# Fitting a helical minibinder to an Alcaligenaceae protein

A surface that mixes greasy side chains, charged groups and open loops poses a difficult chemical problem. A binder must cover the nonpolar parts without stripping water from polar groups that it cannot offer a new partner. Here that surface belongs to a carboxypeptidase regulatory-like domain-containing protein from Alcaligenaceae, and the candidate is a helical minibinder of 93 residues.

Target sequence: MQKTYHFDPKVIKQFMLTSAIAFGLYAGTQNMVQAQVQPQTYNQSNESIQYITGGFGNSEQNEIKAQSSNYNVHLTFADNAGAYLGNVQVVVTNQHNQSVFEASDTGPLLYIKLPDGTYNLKATYNNQTQSNTFRLQGNARVSNVIRWAPGN

Starting binder: SNPFSKTLDKFLDKLFSKYKEELDKLIDKTKNLTDEMKEDIKKFIDDIIKELKLEYLEKFSSIEIISLNEQDILKKLLDRIEEKWEDFKKKNQ

Co-folded model of the target and the binder:
Amino acid sequence: MQKTYHFDPKVIKQFMLTSAIAFGLYAGTQNMVQAQVQPQTYNQSNESIQYITGGFGNSEQNEIKAQSSNYNVHLTFADNAGAYLGNVQVVVTNQHNQSVFEASDTGPLLYIKLPDGTYNLKATYNNQTQSNTFRLQGNARVSNVIRWAPGN
Amino acid sequence: SNPFSKTLDKFLDKLFSKYKEELDKLIDKTKNLTDEMKEDIKKFIDDIIKELKLEYLEKFSSIEIISLNEQDILKKLLDRIEEKWEDFKKKNQ
């Protein structure tokens, strides 16, 4: 028996594109898709460091930026042409050269809550390491865009 | 092991799951389709999503500029469904 599919992908396409925000607001679908990027915890010895990473799409970027007040270190990873980069390896050390935070497989945004102190951050992408020193005291916040040359 | 970013993988999984759920609801509401025909279309879309996810993961591994606008990803999925529709129908006659 021949099957006749009474399904018009052009109509479905037009409906989905014009109504994507409205369908995204349905509780079941909206909850799955608009679940916020979750904070993570880095644990080492006697330290527990909160951080959040992601931001490959505009919704994740907005979600992470909306949480920015919870973090005092705000990092963006990009190339020199302005493209967002992920999969960056990050190590933060204190003044005693002790590692206090490490992450790999980051998104383009990485926000960290660190205690007061002076830190060195090393970010590695494509075997190229950038290094930045910064100080946190009180309500100070550090925001930095770390850039690499486009892939060689 | 997976050579791609797990963070990007999770983002794409969440995004395509959202779009797949809405497409499945529209398929279920379509009149004059049997349950078998509905499942055929759902699987066809699953296969397209699997293919597109890999394309995005591979593209990002080359350090290309990725401005991931979620509406652009939806449009690409829907364009691919429309593009492959006639071949799908022929294979499922």

Every structure and every effect on binding described here comes from computation rather than experiment. Each design changes the reference, the highest-ranking binder so far, and is compared with it. The first reference is the starting binder, whose placement on the target is uncertain.

## 1. p.Asn32Asp

Binder Asn32, in the loop after helix 1, has no reliably assigned partner. Exchanging its amide for a carboxylate leaves the ranking about level. Asp32 rests against target His6, but the contact brings no evident advantage, and the change is not kept.

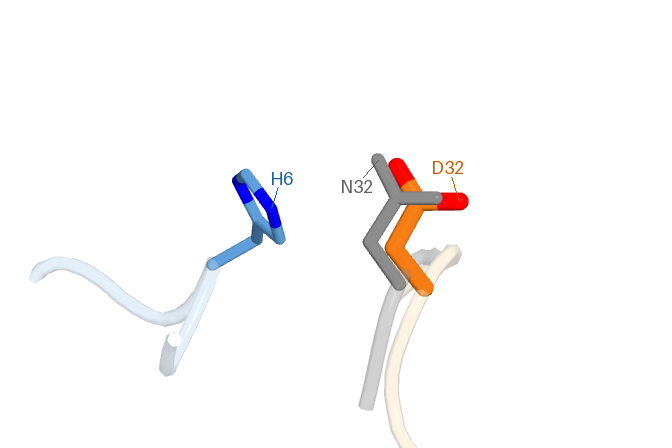
The p.Asn32Asp change beside target His6, with the old side chain in gray, the new one in orange and the target in blue. These views use one predicted model apiece and draw its polar contacts as dashes; some don't hold up in repeat predictions, and the text doesn't count them.

## 2. p.Met37Ile

In binder helix 2, flexible Met37, whose contacts are also uncertain, becomes a branched isoleucine. Predicted binding is essentially unchanged. The complex remains too poorly defined to interpret, and methionine stays.

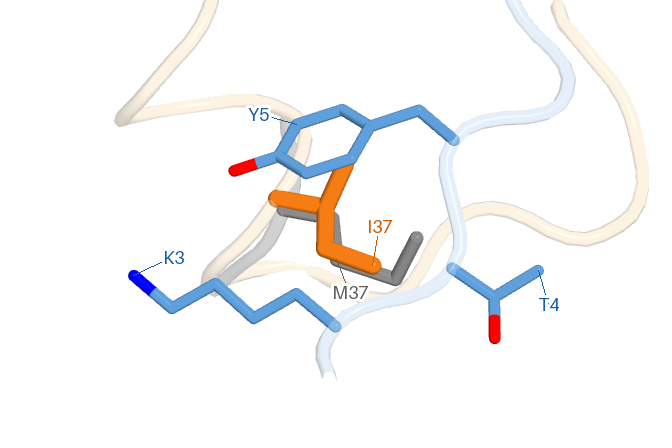
The p.Met37Ile change with target Lys3, Thr4 and Tyr5.

## 3. p.Leu33Phe

An aromatic ring replaces the aliphatic side chain of binder Leu33, a loop residue with no dependable contacts. The design ranks lower and is set aside. Neither version settles convincingly on the target, so contacts cannot explain the loss.

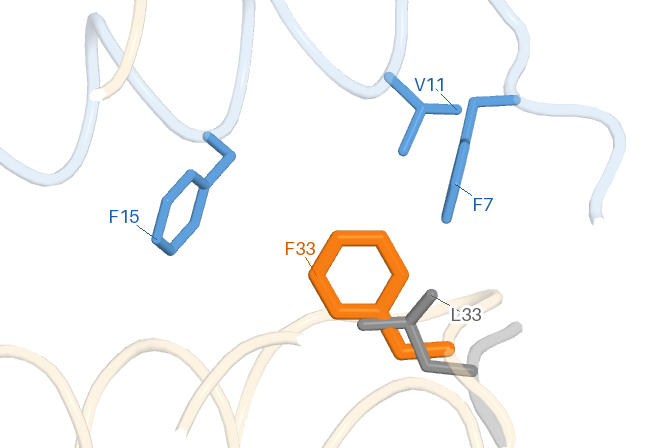
The p.Leu33Phe change with target Phe7, Val11 and Phe15, the old binder superimposed on the new pose.

## 4. p.Gln71Lys

Binder Gln71 in helix 3, its partners likewise unresolved, becomes a positively charged lysine. Predicted binding is stronger, and this design becomes the reference. The binder now has an interpretable placement, with Lys71 against target Ala22. Because alanine is uncharged, the useful contact may come from lysine's long hydrocarbon stem.

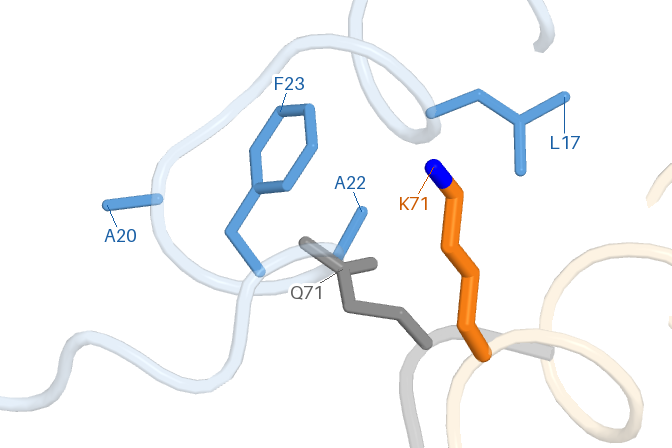
The p.Gln71Lys change among target Leu17, Ala20, Ala22 and Phe23.

## 5. p.Ile66Val

Binder Ile66, in the loop before helix 3, touches target Ala83. Shortening it to valine makes no appreciable difference to the ranking. Val66 reaches the same alanine, suggesting that the extra carbon contributes little. The reference keeps isoleucine.

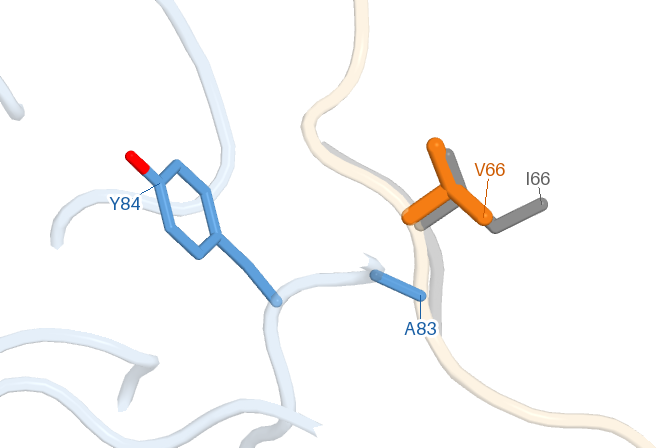
The p.Ile66Val change near target Ala83 and Tyr84.

## 6. p.Leu8Phe

Leu8 in binder helix 1 lies against target Phe56 and is changed to phenylalanine. The design ranks higher and takes over as the reference. Phe8 keeps the same partner, so the gain probably reflects a better fit, with a broad aromatic ring covering the target's ring more effectively than leucine does.

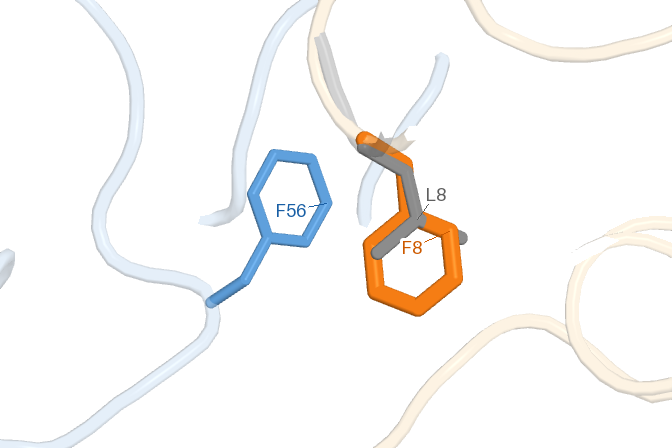
The p.Leu8Phe change beside target Phe56.

## 7. p.Leu78Tyr

Binder Leu78 in helix 3 nestles against Lys13, Met16 and Leu17 on a target helix. With tyrosine in its place, predicted binding is much weaker, and the change is dropped. The binder can no longer be placed reliably. A plausible cause is that this largely nonpolar contact cannot accommodate a long, rigid ring tipped with a hydroxyl.

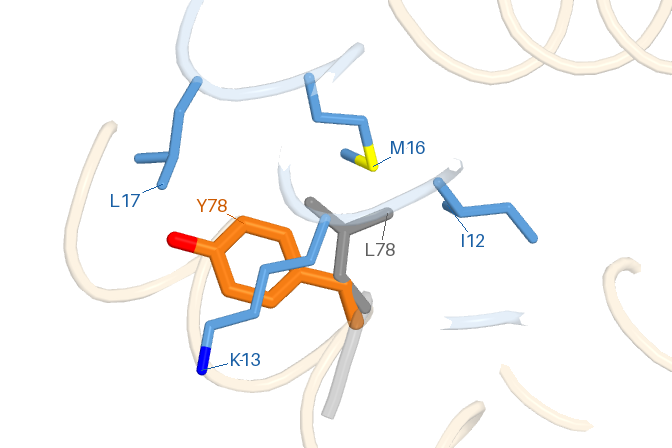
The p.Leu78Tyr change with target Ile12, Lys13, Met16 and Leu17.

## 8. p.Leu33Glu

In the present reference, binder loop residue Leu33 touches target Tyr5. Changing it to glutamate strengthens predicted binding and gives a new reference.

Glu33 lies against target Tyr5 and His6 and hydrogen-bonds to the backbone of target His6 and Phe7. Binder Thr30 also comes into contact with target His6. A carboxylate can accept hydrogen bonds from exposed backbone NH groups, which the side chains of leucine and phenylalanine cannot, and this probably secures the target loop.

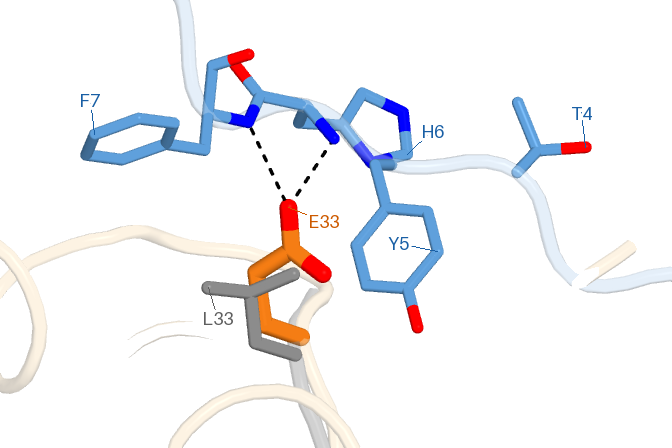
The p.Leu33Glu change alongside target Thr4, Tyr5, His6 and Phe7.

## 9. p.Leu74Glu

The same substitution now falls on binder Leu74 in helix 3, which contacts target Met16, Leu17 and Ala22. This design ranks lower, so leucine stays. Of those partners, Glu74 retains only Leu17, while binder Lys71 loses its own contact with that residue. A close approach of like charges, binder Lys75 and target Lys13, also disappears. Any relief is apparently outweighed by lost packing and the cost of putting a charge against a greasy patch.

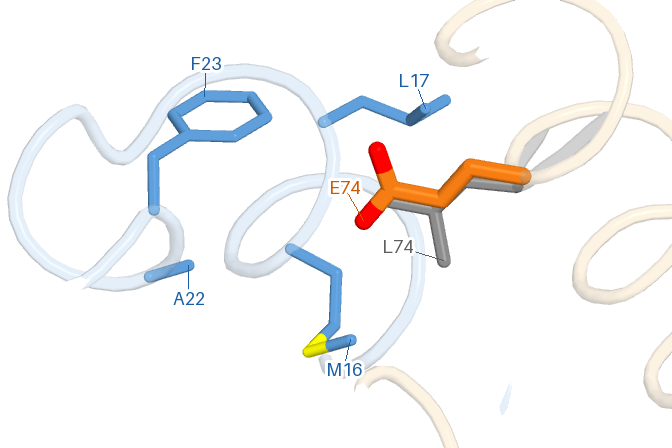
The p.Leu74Glu change with target Met16, Leu17, Ala22 and Phe23.

## 10. p.Lys71Met

Binder Lys71, which in this reference touches target Leu17 and Ala22, becomes an uncharged methionine. Predicted binding weakens, and lysine is retained. Met71 meets target Ala20 and Ile21 instead. Binder Ile81 gains contact with target Phe7, while binder Leu26 loses target Phe15. Since lysine outranks both glutamine and methionine, its combination of a nonpolar stem and a charged tip may help to position helix 3.

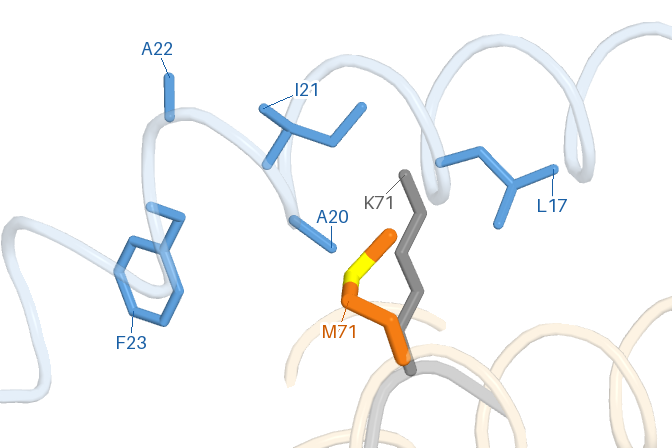
The p.Lys71Met change among target Leu17, Ala20, Ile21, Ala22 and Phe23.

## 11. p.Leu26Gln/p.Ile63Lys/p.Ile66Val

Binder Leu26 in helix 1, which touches target Ile12, Phe15 and Met16, becomes glutamine. In the loop before helix 3, Ile63, resting on target Asn126, becomes lysine, and Ile66, now just grazing target Tyr84, becomes valine. The combination ranks higher, and all three changes enter the reference.

Gln26 keeps target Ile12 and Phe15 but gives up Met16, Lys63 adds a hydrogen bond to target Asn126, and Val66 meets target Leu85. Elsewhere, binder Glu22 gains target Phe15 and binder Leu68 loses target Phe56. The hydrogen bond may help, but no single change can be credited. The valine was neutral alone in design 5, although in a different background.

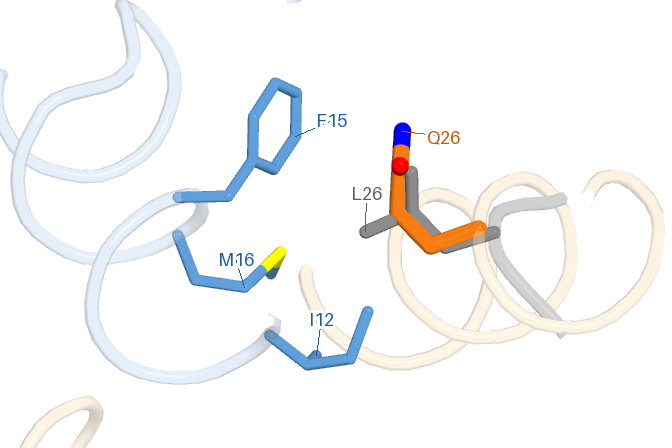
The p.Leu26Gln change with target Ile12, Phe15 and Met16.

## 12. p.Asn32Gln/p.Leu78Ile/p.Phe88Met

Binder loop residue Asn32, against target His6, is lengthened to glutamine. In helix 3, isoleucine replaces Leu78, which contacts target Lys13, Met16 and Leu17, and methionine replaces Phe88, which touches target Tyr5. The design ranks far lower, and none of its changes is kept.

The binder shifts on the target. Gln32 has no consistent partner, Ile78 meets target Met16 and Ala20, and Met88 meets target Phe7. Binder Tyr19, Ile27 and Glu33 find new contacts, but binder Lys14 loses target Ala35 and its salt bridge to target Glu60, and binder Lys18 leaves target Ile21. Isoleucine's branching near the backbone could disturb the fit at position 78, though any of the three changes may be responsible.

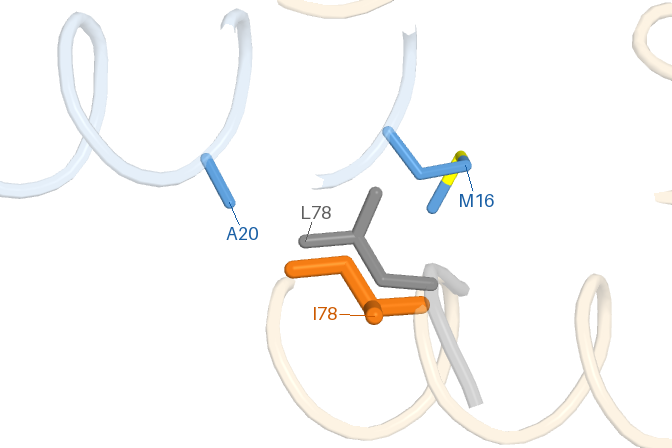
The p.Leu78Ile change with target Met16 and Ala20, the old binder superimposed on the new pose.

## 13. p.Phe60Leu

Phe60 in binder helix 2 spans target Phe56 and Gly86. When leucine replaces it, predicted binding is weaker, so the reference stands. Leu60 still touches target Phe56 but misses Gly86, and a new contact between binder Glu70 and target Asn58 does not compensate. The ring's reach seems to matter for bridging these target loops.

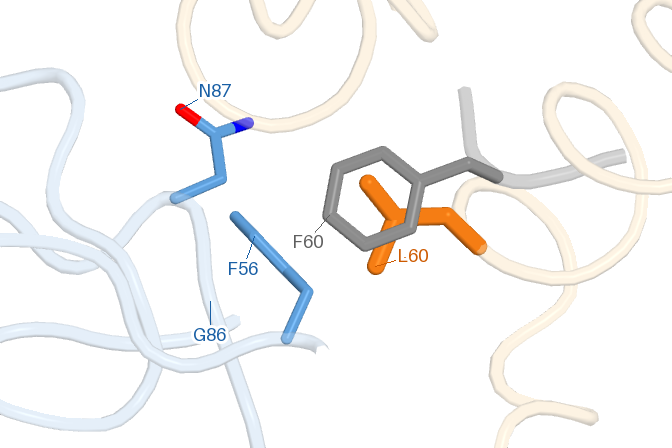
The p.Phe60Leu change near target Phe56, Gly86 and Asn87.

## 14. p.Glu33Lys

This change reverses the charge of binder Glu33, which contacts target Tyr5 and His6 and hydrogen-bonds to the backbone of target His6 and Phe7. Predicted binding is far weaker, and glutamate stays. Lys33 only brushes target His6. Binder Lys18 and Tyr19 both lose target Ile21, and binder Glu22 loses target Phe15, although Tyr19 gains target Phe23. Lysine's ammonium group cannot accept hydrogen bonds, and losing that anchor probably unsettles the neighboring helix.

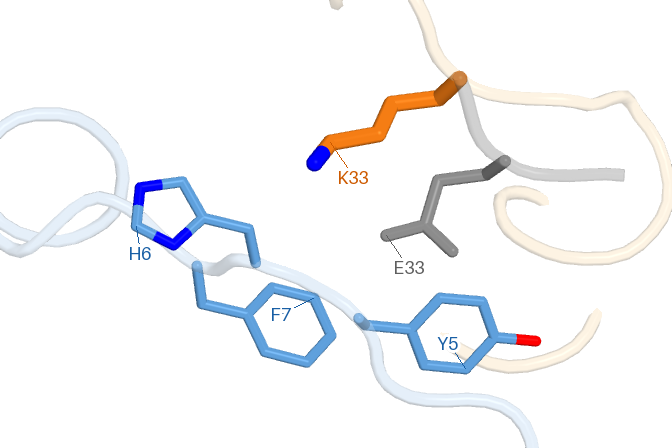
The p.Glu33Lys change alongside target Tyr5, His6 and Phe7.

## 15. p.Lys18Tyr

Tyrosine replaces Lys18 of binder helix 1, which lies against target Ile21 and Tyr26. The design ranks lower and is not adopted. Tyr18 keeps only target Ile21, while binder Glu22 loses target Phe15 and binder Lys63 loses its packing against target Asn126. A rigid ring may follow this surface less well than a flexible chain.

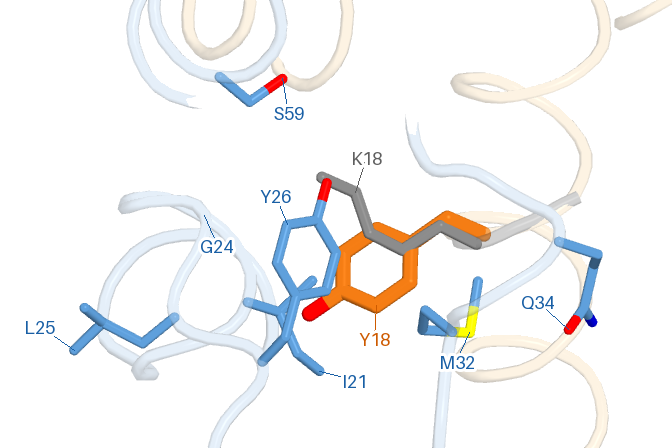
The p.Lys18Tyr change with nearby target residues including Ile21, Gly24, Leu25 and Tyr26.

## The resulting binder

Design 11 is the best overall. It carries p.Leu8Phe/p.Leu26Gln/p.Leu33Glu/p.Ile63Lys/p.Ile66Val/p.Gln71Lys, ranks far higher than the start and has a confidently predicted interface.

Final binder: SNPFSKTFDKFLDKLFSKYKEELDKQIDKTKNETDEMKEDIKKFIDDIIKELKLEYLEKFSSKEIVSLNEKDILKKLLDRIEEKWEDFKKKNQ

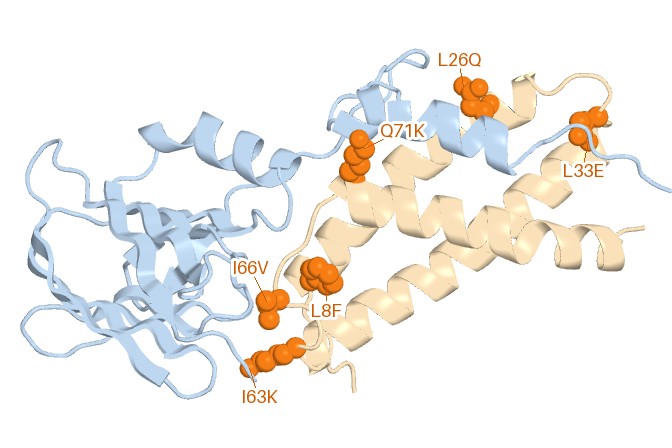
The final complex, with the target in pale blue, the binder in pale orange and side chains that differ from the start as orange spheres.

## What this target asks of a binder

The predictions favor a nonpolar center, with binder Leu74 and Leu78 covering target Met16 and Leu17. Beside it, lysine is preferred at binder position 71, against target Ala22, and at position 18, against target Ile21 and Tyr26. Around target Phe56, phenylalanine outranks leucine at both binder positions 8 and 60.

The target's N-terminal loop favors a hydrogen-bond acceptor at binder position 33, where glutamate engages the backbone. Glutamine 26, lysine 63 and valine 66 in the binder are supported only as a group. The modelled interface also includes salt bridges from binder Lys14 to target Glu60 and from binder Asp79 and Glu82 to target Lys13, along with hydrogen bonds from the binder's N-terminal end to target Asp105, though no change tests these directly.

The predictions argue against glutamate at binder position 74, tyrosine at 78 or 18, methionine at 71, and lysine or phenylalanine at 33. They favor close-fitting hydrocarbon where the target presents greasy side chains, and a carboxylate where it offers exposed backbone NH groups.